# Editing a minibinder against a ubiquitin-conjugating enzyme

The target is a putative eukaryotic ubiquitin-conjugating enzyme E2.

Target sequence: MSEVIVPRSFRLLDELERGQKGNVSEGVSFGLESADDITLSNWSCTIFGQPGTVFENRIYSLTIFCDDNYPDSPPTVKFDTKIEMSCVDNCGRVIKNNLHILKNWNRNYTIETILISLRQEMLSSANKRLPQPNEGEVYSNN

Starting minibinder: MLSEEERKVFDQYMKEFEQLSEEEKGKFLRKFGEMAKLQSKALLKALIEAMEKDPELKEAYREVYEELKELEKQ

Modelled complex:
Amino acid sequence: MSEVIVPRSFRLLDELERGQKGNVSEGVSFGLESADDITLSNWSCTIFGQPGTVFENRIYSLTIFCDDNYPDSPPTVKFDTKIEMSCVDNCGRVIKNNLHILKNWNRNYTIETILISLRQEMLSSANKRLPQPNEGEVYSNN
Amino acid sequence: MLSEEERKVFDQYMKEFEQLSEEEKGKFLRKFGEMAKLQSKALLKALIEAMEKDPELKEAYREVYEELKELEKQ
Repeated sequence: MSEVIVPRSFRLLDELERGQKGNVSEGVSFGLESADDITLSNWSCTIFGQPGTVFENRIYSLTIFCDDNYPDSPPTVKFDTKIEMSCVDNCGRVIKNNLHILKNWNRNYTIETILISLRQEMLSSANKRLPQPNEGEVYSNN
Repeated sequence: MLSEEERKVFDQYMKEFEQLSEEEKGKFLRKFGEMAKLQSKALLKALIEAMEKDPELKEAYREVYEELKELEKQ
């Protein structure tokens, strides 16, 4: 079975258009961190916390970085808003091996797919009631 | 005039463009033009100039070229 291979720039232009339309999936949003990022590399993302969990009613900001190998390789993902989750280290970085879709990456996955997967992880028994830092605290860049 | 970063990005976009099917090429030019309009007037101008310097490309995608020229006026 053969597939048409969509180049990085074409894929990211499509994702930019989807993000600009404002609502592809409930509880997530994404767009470029800077409007003048012509490389389409740095993405500013938001996840709204899952109802019925310790994340409820909280808004989480994330940065996603798509390097030259995206979408053949997964992007890097980092929470800017502090969060306690099994797939996130103490610096806010999403641990590739602890999030199924990053560990088993497929080039057809998108920035949106990652955000939905992270929001779904909030519902897991490991995370659902995990004590959280104070709402709105952010990681230090130091 | 394109910055060093803009030149590198433009060259990469045109390299990717050459690998696309003829149907995809037209769609790519439209998406690239729309992005360039929003992010960098220099990139939009460079795309238009590249088409003007390549008569076969311009004629093959004349409708897209006219759309890009209209975007530039906005």

All structures and changes in binding described here are computed, not measured in the lab.

## The binder's face toward target S9, F10 and L13

The first variant carries E16L in binder helix 1, and it underperforms the starting design in silico. The glutamate lies against target P7 and S9 and hydrogen-bonds to S9, including its backbone. With leucine, the binder has no reliable predicted placement. A hydrocarbon side chain cannot accept hydrogen bonds, so this site probably needs a polar partner.

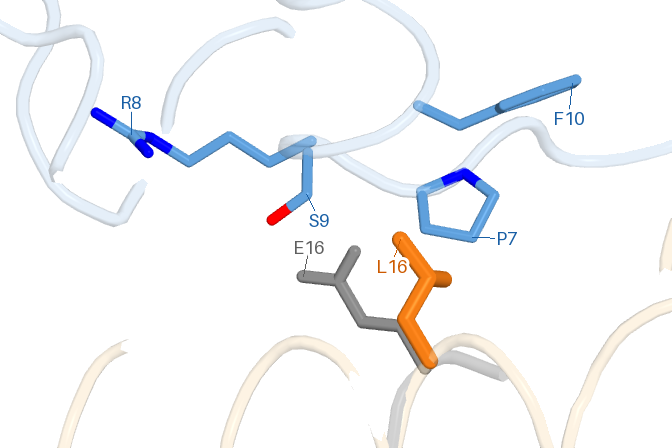
E16L laid onto the earlier pose near target P7, R8, S9 and F10, with the old side chain gray, the new one orange and target residues blue. The close-ups each come from a single predicted structure, whose polar contacts are dashed; the text goes by what most predictions agree on, which may be fewer bonds.

Next comes Y13N/F28W/F32V, for which predicted binding is weaker. In the starting design, still the incumbent, Y13 in helix 1 rests on target S9 and hydrogen-bonds to the backbone of target I38. In helix 2, F28 meets target F10 and F32 grazes target L13. Asparagine may be too short for that hydrogen bond, but the variant has no dependable pose, and the three edits cannot be judged separately.

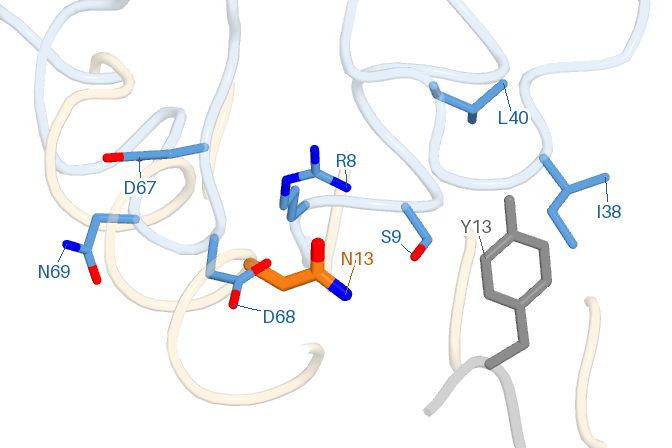
Y13N laid onto the earlier pose, with target residues including S9, I38 and L40.

F28D alone has a negative predicted effect. It replaces the ring lying against target F10 with a short, charged side chain, and the complex becomes uncertain. Burying a carboxylate against an aromatic ring is costly, which suggests that this position should stay hydrophobic.

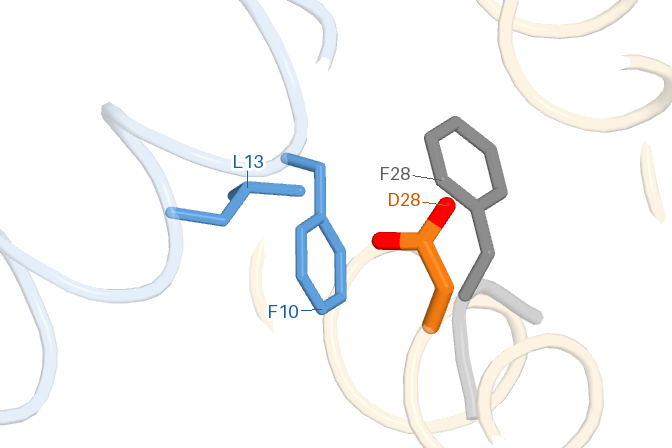
F28D beside target F10 and L13.

With F32M, predicted affinity is lower, and again no clear pose emerges. The phenylalanine only brushes target L13, so its contacts explain little. The ring may help support the binder's own helices.

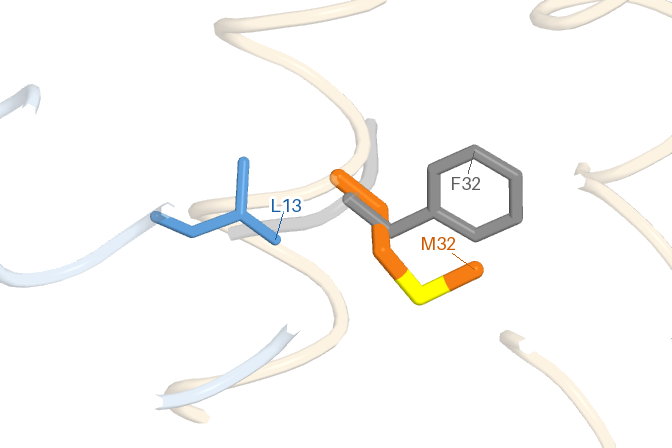
F32M beside target L13.

K31P, in helix 2, underperforms in silico. The lysine lies across target F10 and L13 and forms salt bridges with target D14 and E17; the proline variant cannot be placed with confidence. Proline lacks the backbone NH that a helix needs, so distortion could matter as much as the missing charge. The starting design remains the incumbent.

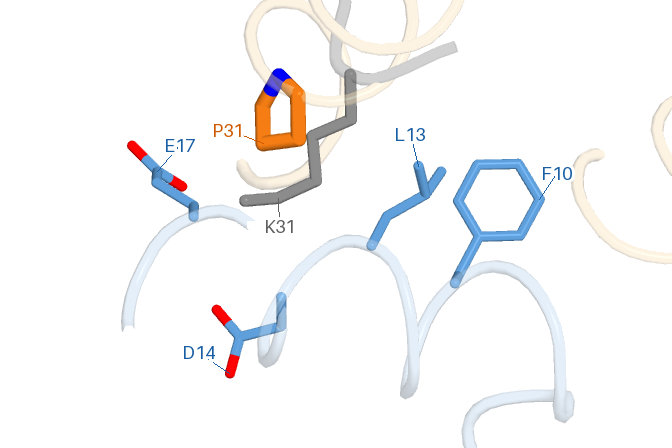
K31P near target F10, L13, D14 and E17.

## The edge near the target's N-terminus

For E24Q, in helix 2, predicted binding is stronger, and this variant becomes the incumbent. The glutamate barely reaches target V4, whereas the glutamine lightly touches target V4, V6 and F10. A neutral amide is plausibly easier to accommodate beside these nonpolar residues than a charge. The gain comes even though binder Y13 loses its hydrogen bond to target I38.

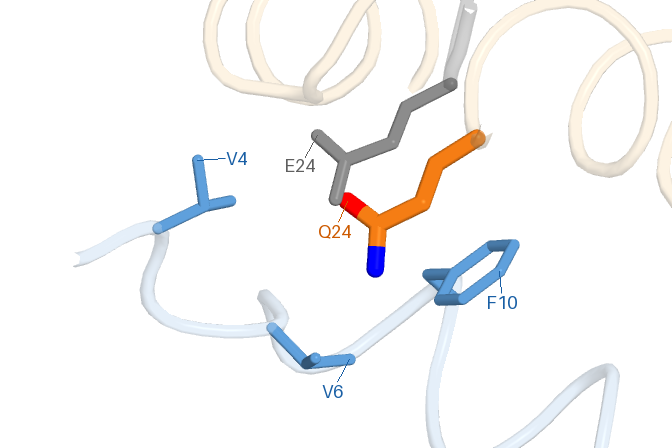
E24Q near target V4, V6 and F10.

The predicted effect of Q12A, in helix 1, is negative. The glutamine makes only slight contact with target S9, yet the alanine variant has no trustworthy pose. The contacts do not account for this, a reminder that a peripheral residue is not necessarily dispensable.

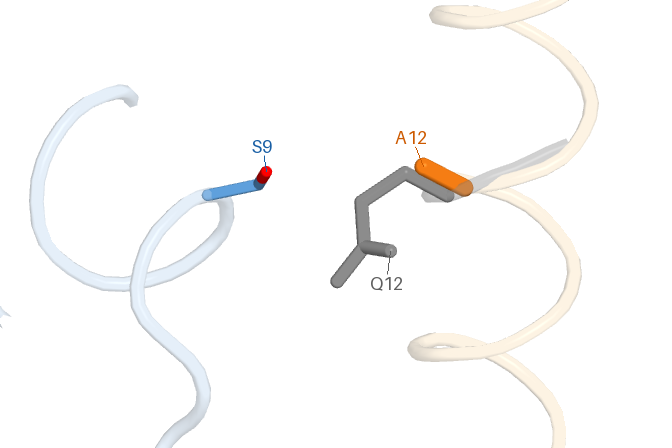
Q12A beside target S9.

Q19V, further along helix 1, leaves predicted affinity about the same. A glancing contact with target P7 disappears, while binder Y13 regains its hydrogen bond to target I38. This position seems to contribute little, and the incumbent keeps Q19.

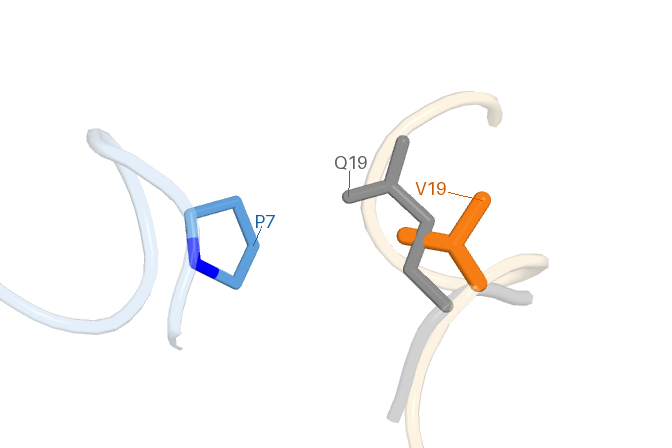
Q19V beside target P7.

## Helix 2 and its neighboring loop

The variant K31L/M35F/L38M changes three positions in helix 2 and outperforms the incumbent by a wide margin in silico. L31 gives up the lysine's salt bridges and its contact with target F10, but lies against target L13, D14 and E17. Binder K27 now pairs with target D14. Where M35 met only target L13, F35 reaches target L13, L16, I38 and L40. Binder residue 38 just skims target Q20 before and after.

The broader hydrophobic coverage is a likely explanation, although this variant cannot apportion the credit. All three edits join E24Q in the new incumbent.

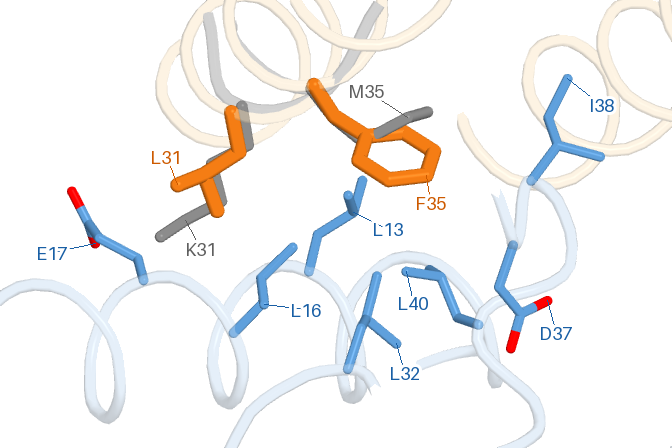
K31L and M35F among target residues including L13, L16, E17, I38 and L40.

With Q24K, predicted binding is much weaker. In the incumbent, Q24 has settled against target F10, and lysine leaves the binder without a credible pose. Glutamine has now fared better than both an acidic and a basic residue, suggesting that this nonpolar corner prefers an uncharged neighbor.

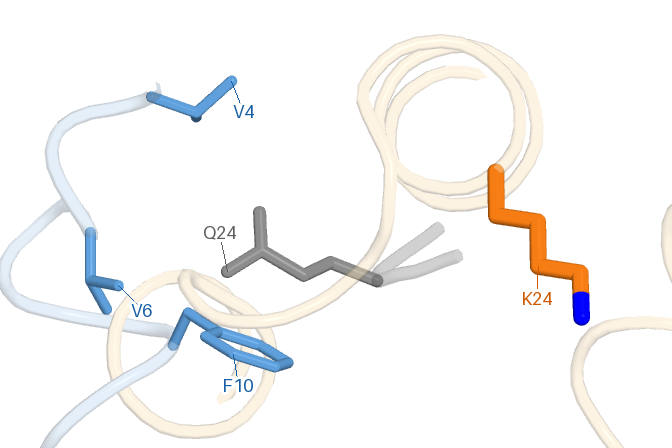
Q24K laid onto the earlier pose near target V4, V6 and F10.

S21V/F35K/M38L lowers predicted affinity. V21, in the loop before helix 2, makes firmer contact with target V4, while binder L38 has no consistent target contact. K35 still meets target L13 and L40 and hydrogen-bonds to the backbones of target A35 and D37, but loses target L16 and I38. The new hydrogen bonds may be poor compensation for the ring, though the other edits could also contribute.

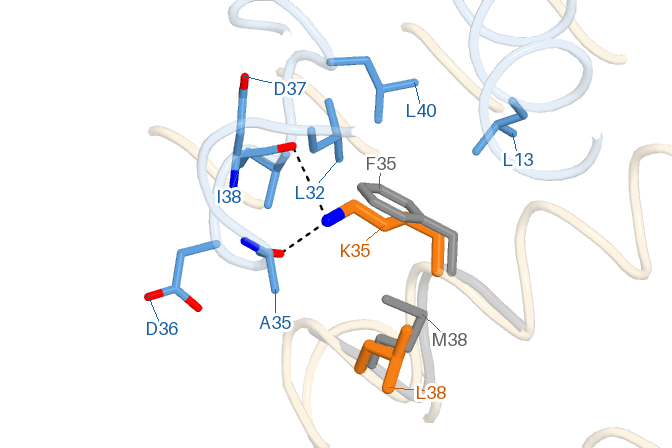
F35K and M38L, with target residues including L13, A35, D37, I38 and L40.

## Hydrophobic contacts around target I38, F10 and L13

L43M, in helix 3, performs about as well as the incumbent in silico. Leucine rests on target I38, while methionine makes no lasting contact with the target. That particular contact therefore looks dispensable, at least when the replacement is hydrophobic. L43 stays.

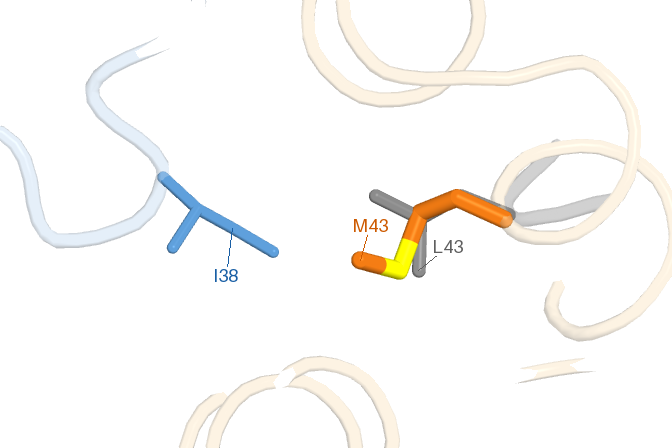
L43M beside target I38.

For L20V, in the loop between helices 1 and 2, the predicted effect is neutral. Valine covers target P7 and F10 as leucine does, although binder Y13 loses its hydrogen bond to target I38. Either aliphatic side chain appears adequate, and the incumbent is unchanged.

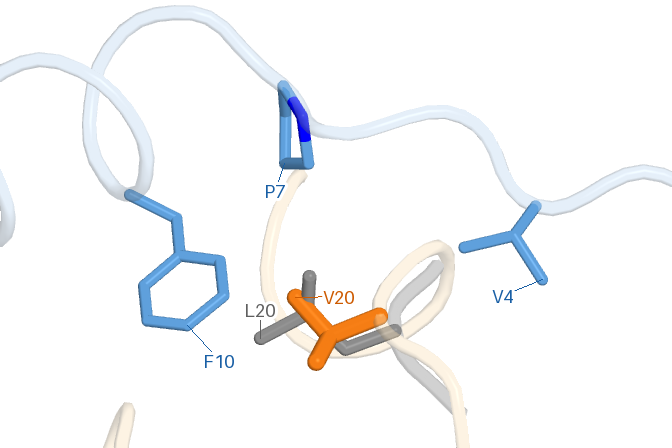
L20V near target V4, P7 and F10.

Predicted binding is weaker with F35L. Leucine keeps target L13 and L40 but fails to reach target L16 and I38, the same residues that lysine missed. Binder E6, E16 and L31 also lose some packing, while Q39 gains a hydrogen bond to the backbone of target D37. This single edit shows that phenylalanine matters in the prediction, probably because its broad ring spans a patch that leucine only partly covers.

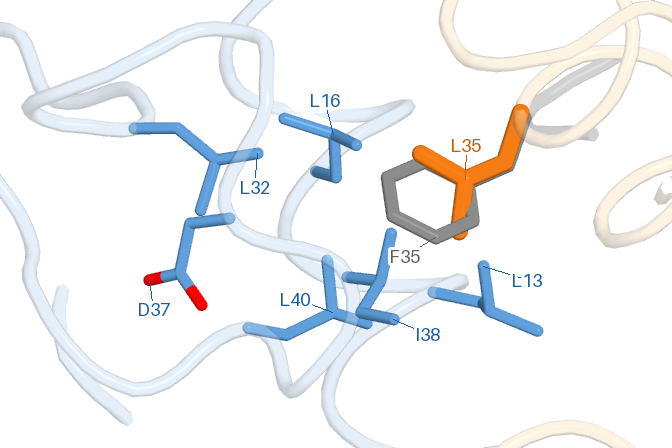
F35L among target residues including L13, L16, I38 and L40.

L43Q has a strongly negative predicted effect. Glutamine loses the contact with target I38, but so did methionine, without penalty. Other contacts also shift: binder E5 leaves target I38 and Q39 leaves target D36, while Y13 gains target L13 and L31 gains target F10. One inference is that position 43 needs a hydrophobic residue to hold the binder's helices in their proper arrangement.

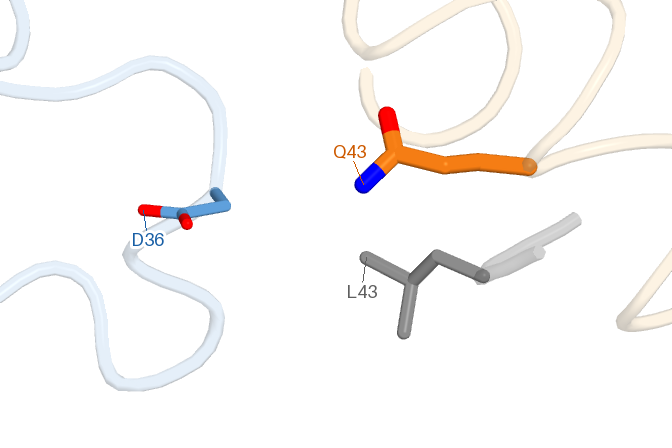
L43Q near target D36, with the old binder laid onto the new pose.

With L31I, predicted affinity is far lower. Isoleucine keeps target L13 and E17 but loses D14. Binder Q24 and K27 come off target F10, which E16 and F17 now touch, and L43 leaves target I38. Leucine and isoleucine have the same composition, but isoleucine branches closer to the backbone. That difference in shape may be enough to reseat the binder.

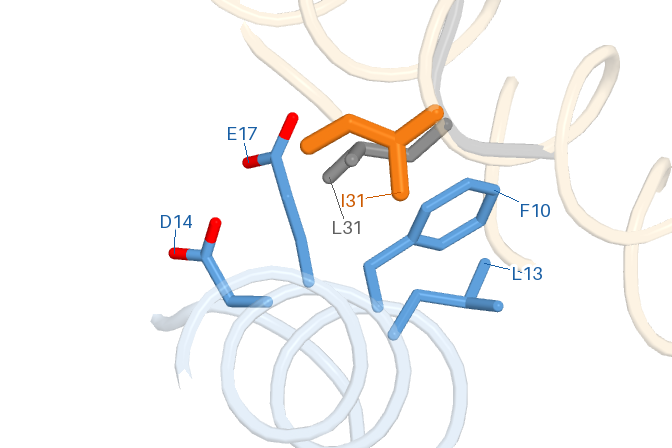
L31I near target F10, L13, D14 and E17.

F32Y underperforms in silico. Tyrosine makes fuller contact with target L13 and binder Q19 reaches target P7, while binder L31 loses target D14. The contacts offer no clear explanation. Since methionine also fared worse, the site may favor both the shape and the nonpolar character of phenylalanine, which the incumbent retains.

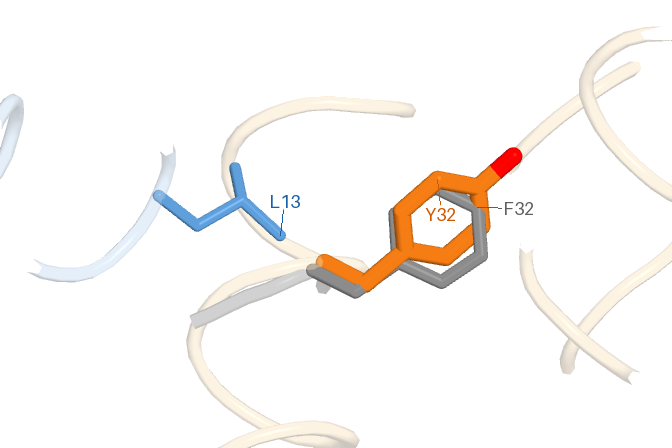
F32Y beside target L13.

## Helix 2 near target E17 and helix 1 near target I38

E34R, in helix 2, has a positive predicted effect. The glutamate sits close to target E17, placing like charges together, whereas arginine forms a salt bridge with it. Turning repulsion into attraction is the likely benefit. Binder Y13 also gains contact with target L40, and E16 packs less closely against target S9. The edit is carried into the incumbent.

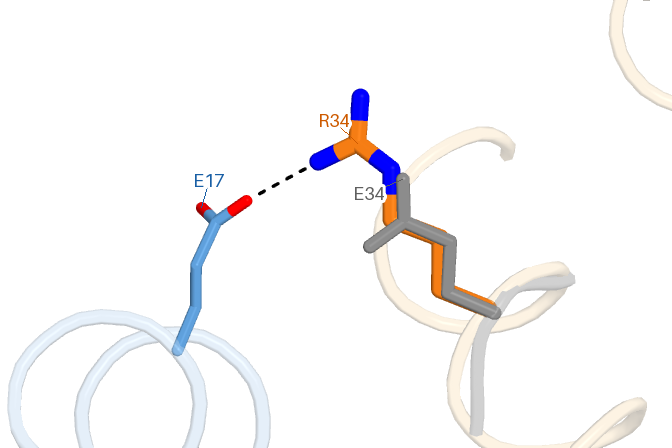
E34R beside target E17.

For E5D/L31F/F32V, predicted binding is much weaker. The shorter D5 in helix 1 barely reaches target I38, and V32 similarly pulls back from target L13. F31 keeps the leucine's partners and adds target F10, and binder E16 and F35 gain contacts too. However, binder Y13 loses target L40 and its hydrogen bond to I38, and binder K27 loses its salt bridge with target D14. The bulky ring might push its neighbors out of place, but no edit can be singled out.

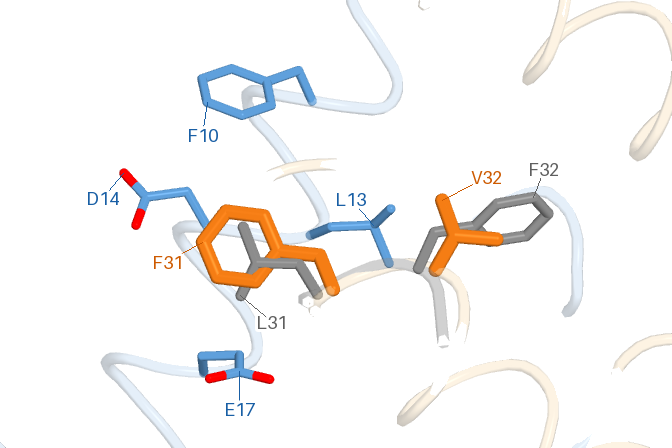
L31F and F32V near target F10, L13, D14 and E17.

## What this target wants from a binder

The best design carries E24Q/K31L/E34R/M35F/L38M. Its predicted binding is far stronger than that of the starting design, and its interface is modelled with confidence.

Final sequence: MLSEEERKVFDQYMKEFEQLSEEQKGKFLRLFGRFAKMQSKALLKALIEAMEKDPELKEAYREVYEELKELEKQ

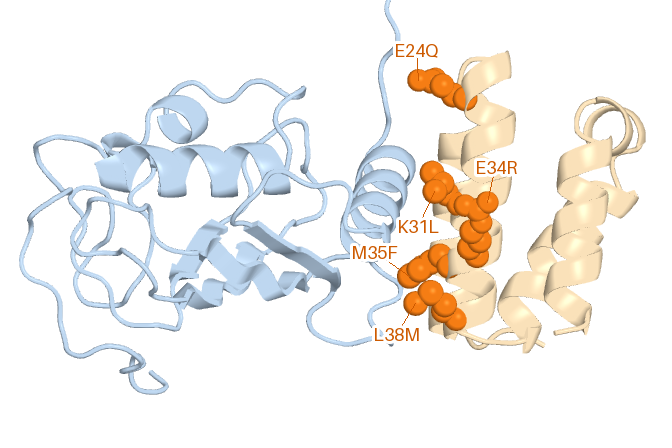
The whole final complex, with the target pale blue, the binder pale orange and side chains that differ from the start as orange spheres.

The predictions favor a closely fitted hydrophobic center along binder helix 2: F28 against target F10 and L13, L31 and F32 against target L13, and F35 spanning target L13, L16, I38 and L40. Binder position 20 accepts leucine or valine, and position 43 accepts leucine or methionine.

Around this center, they favor well-matched polar groups. Binder E16 hydrogen-bonds to target S9, neutral Q24 sits beside target F10, and basic K27 and R34 pair with target D14 and E17. Binder Y13 and Q39 bond to the target backbone at I38 and A35, although neither was edited alone.

The predictions argue against charge at binder positions 24 and 28, an acid facing target E17, leucine at 16 or 35, alanine at 12 and glutamine at 43. Even conservative edits call for care where the fit appears tight: isoleucine at 31 and tyrosine at 32 both lower predicted affinity.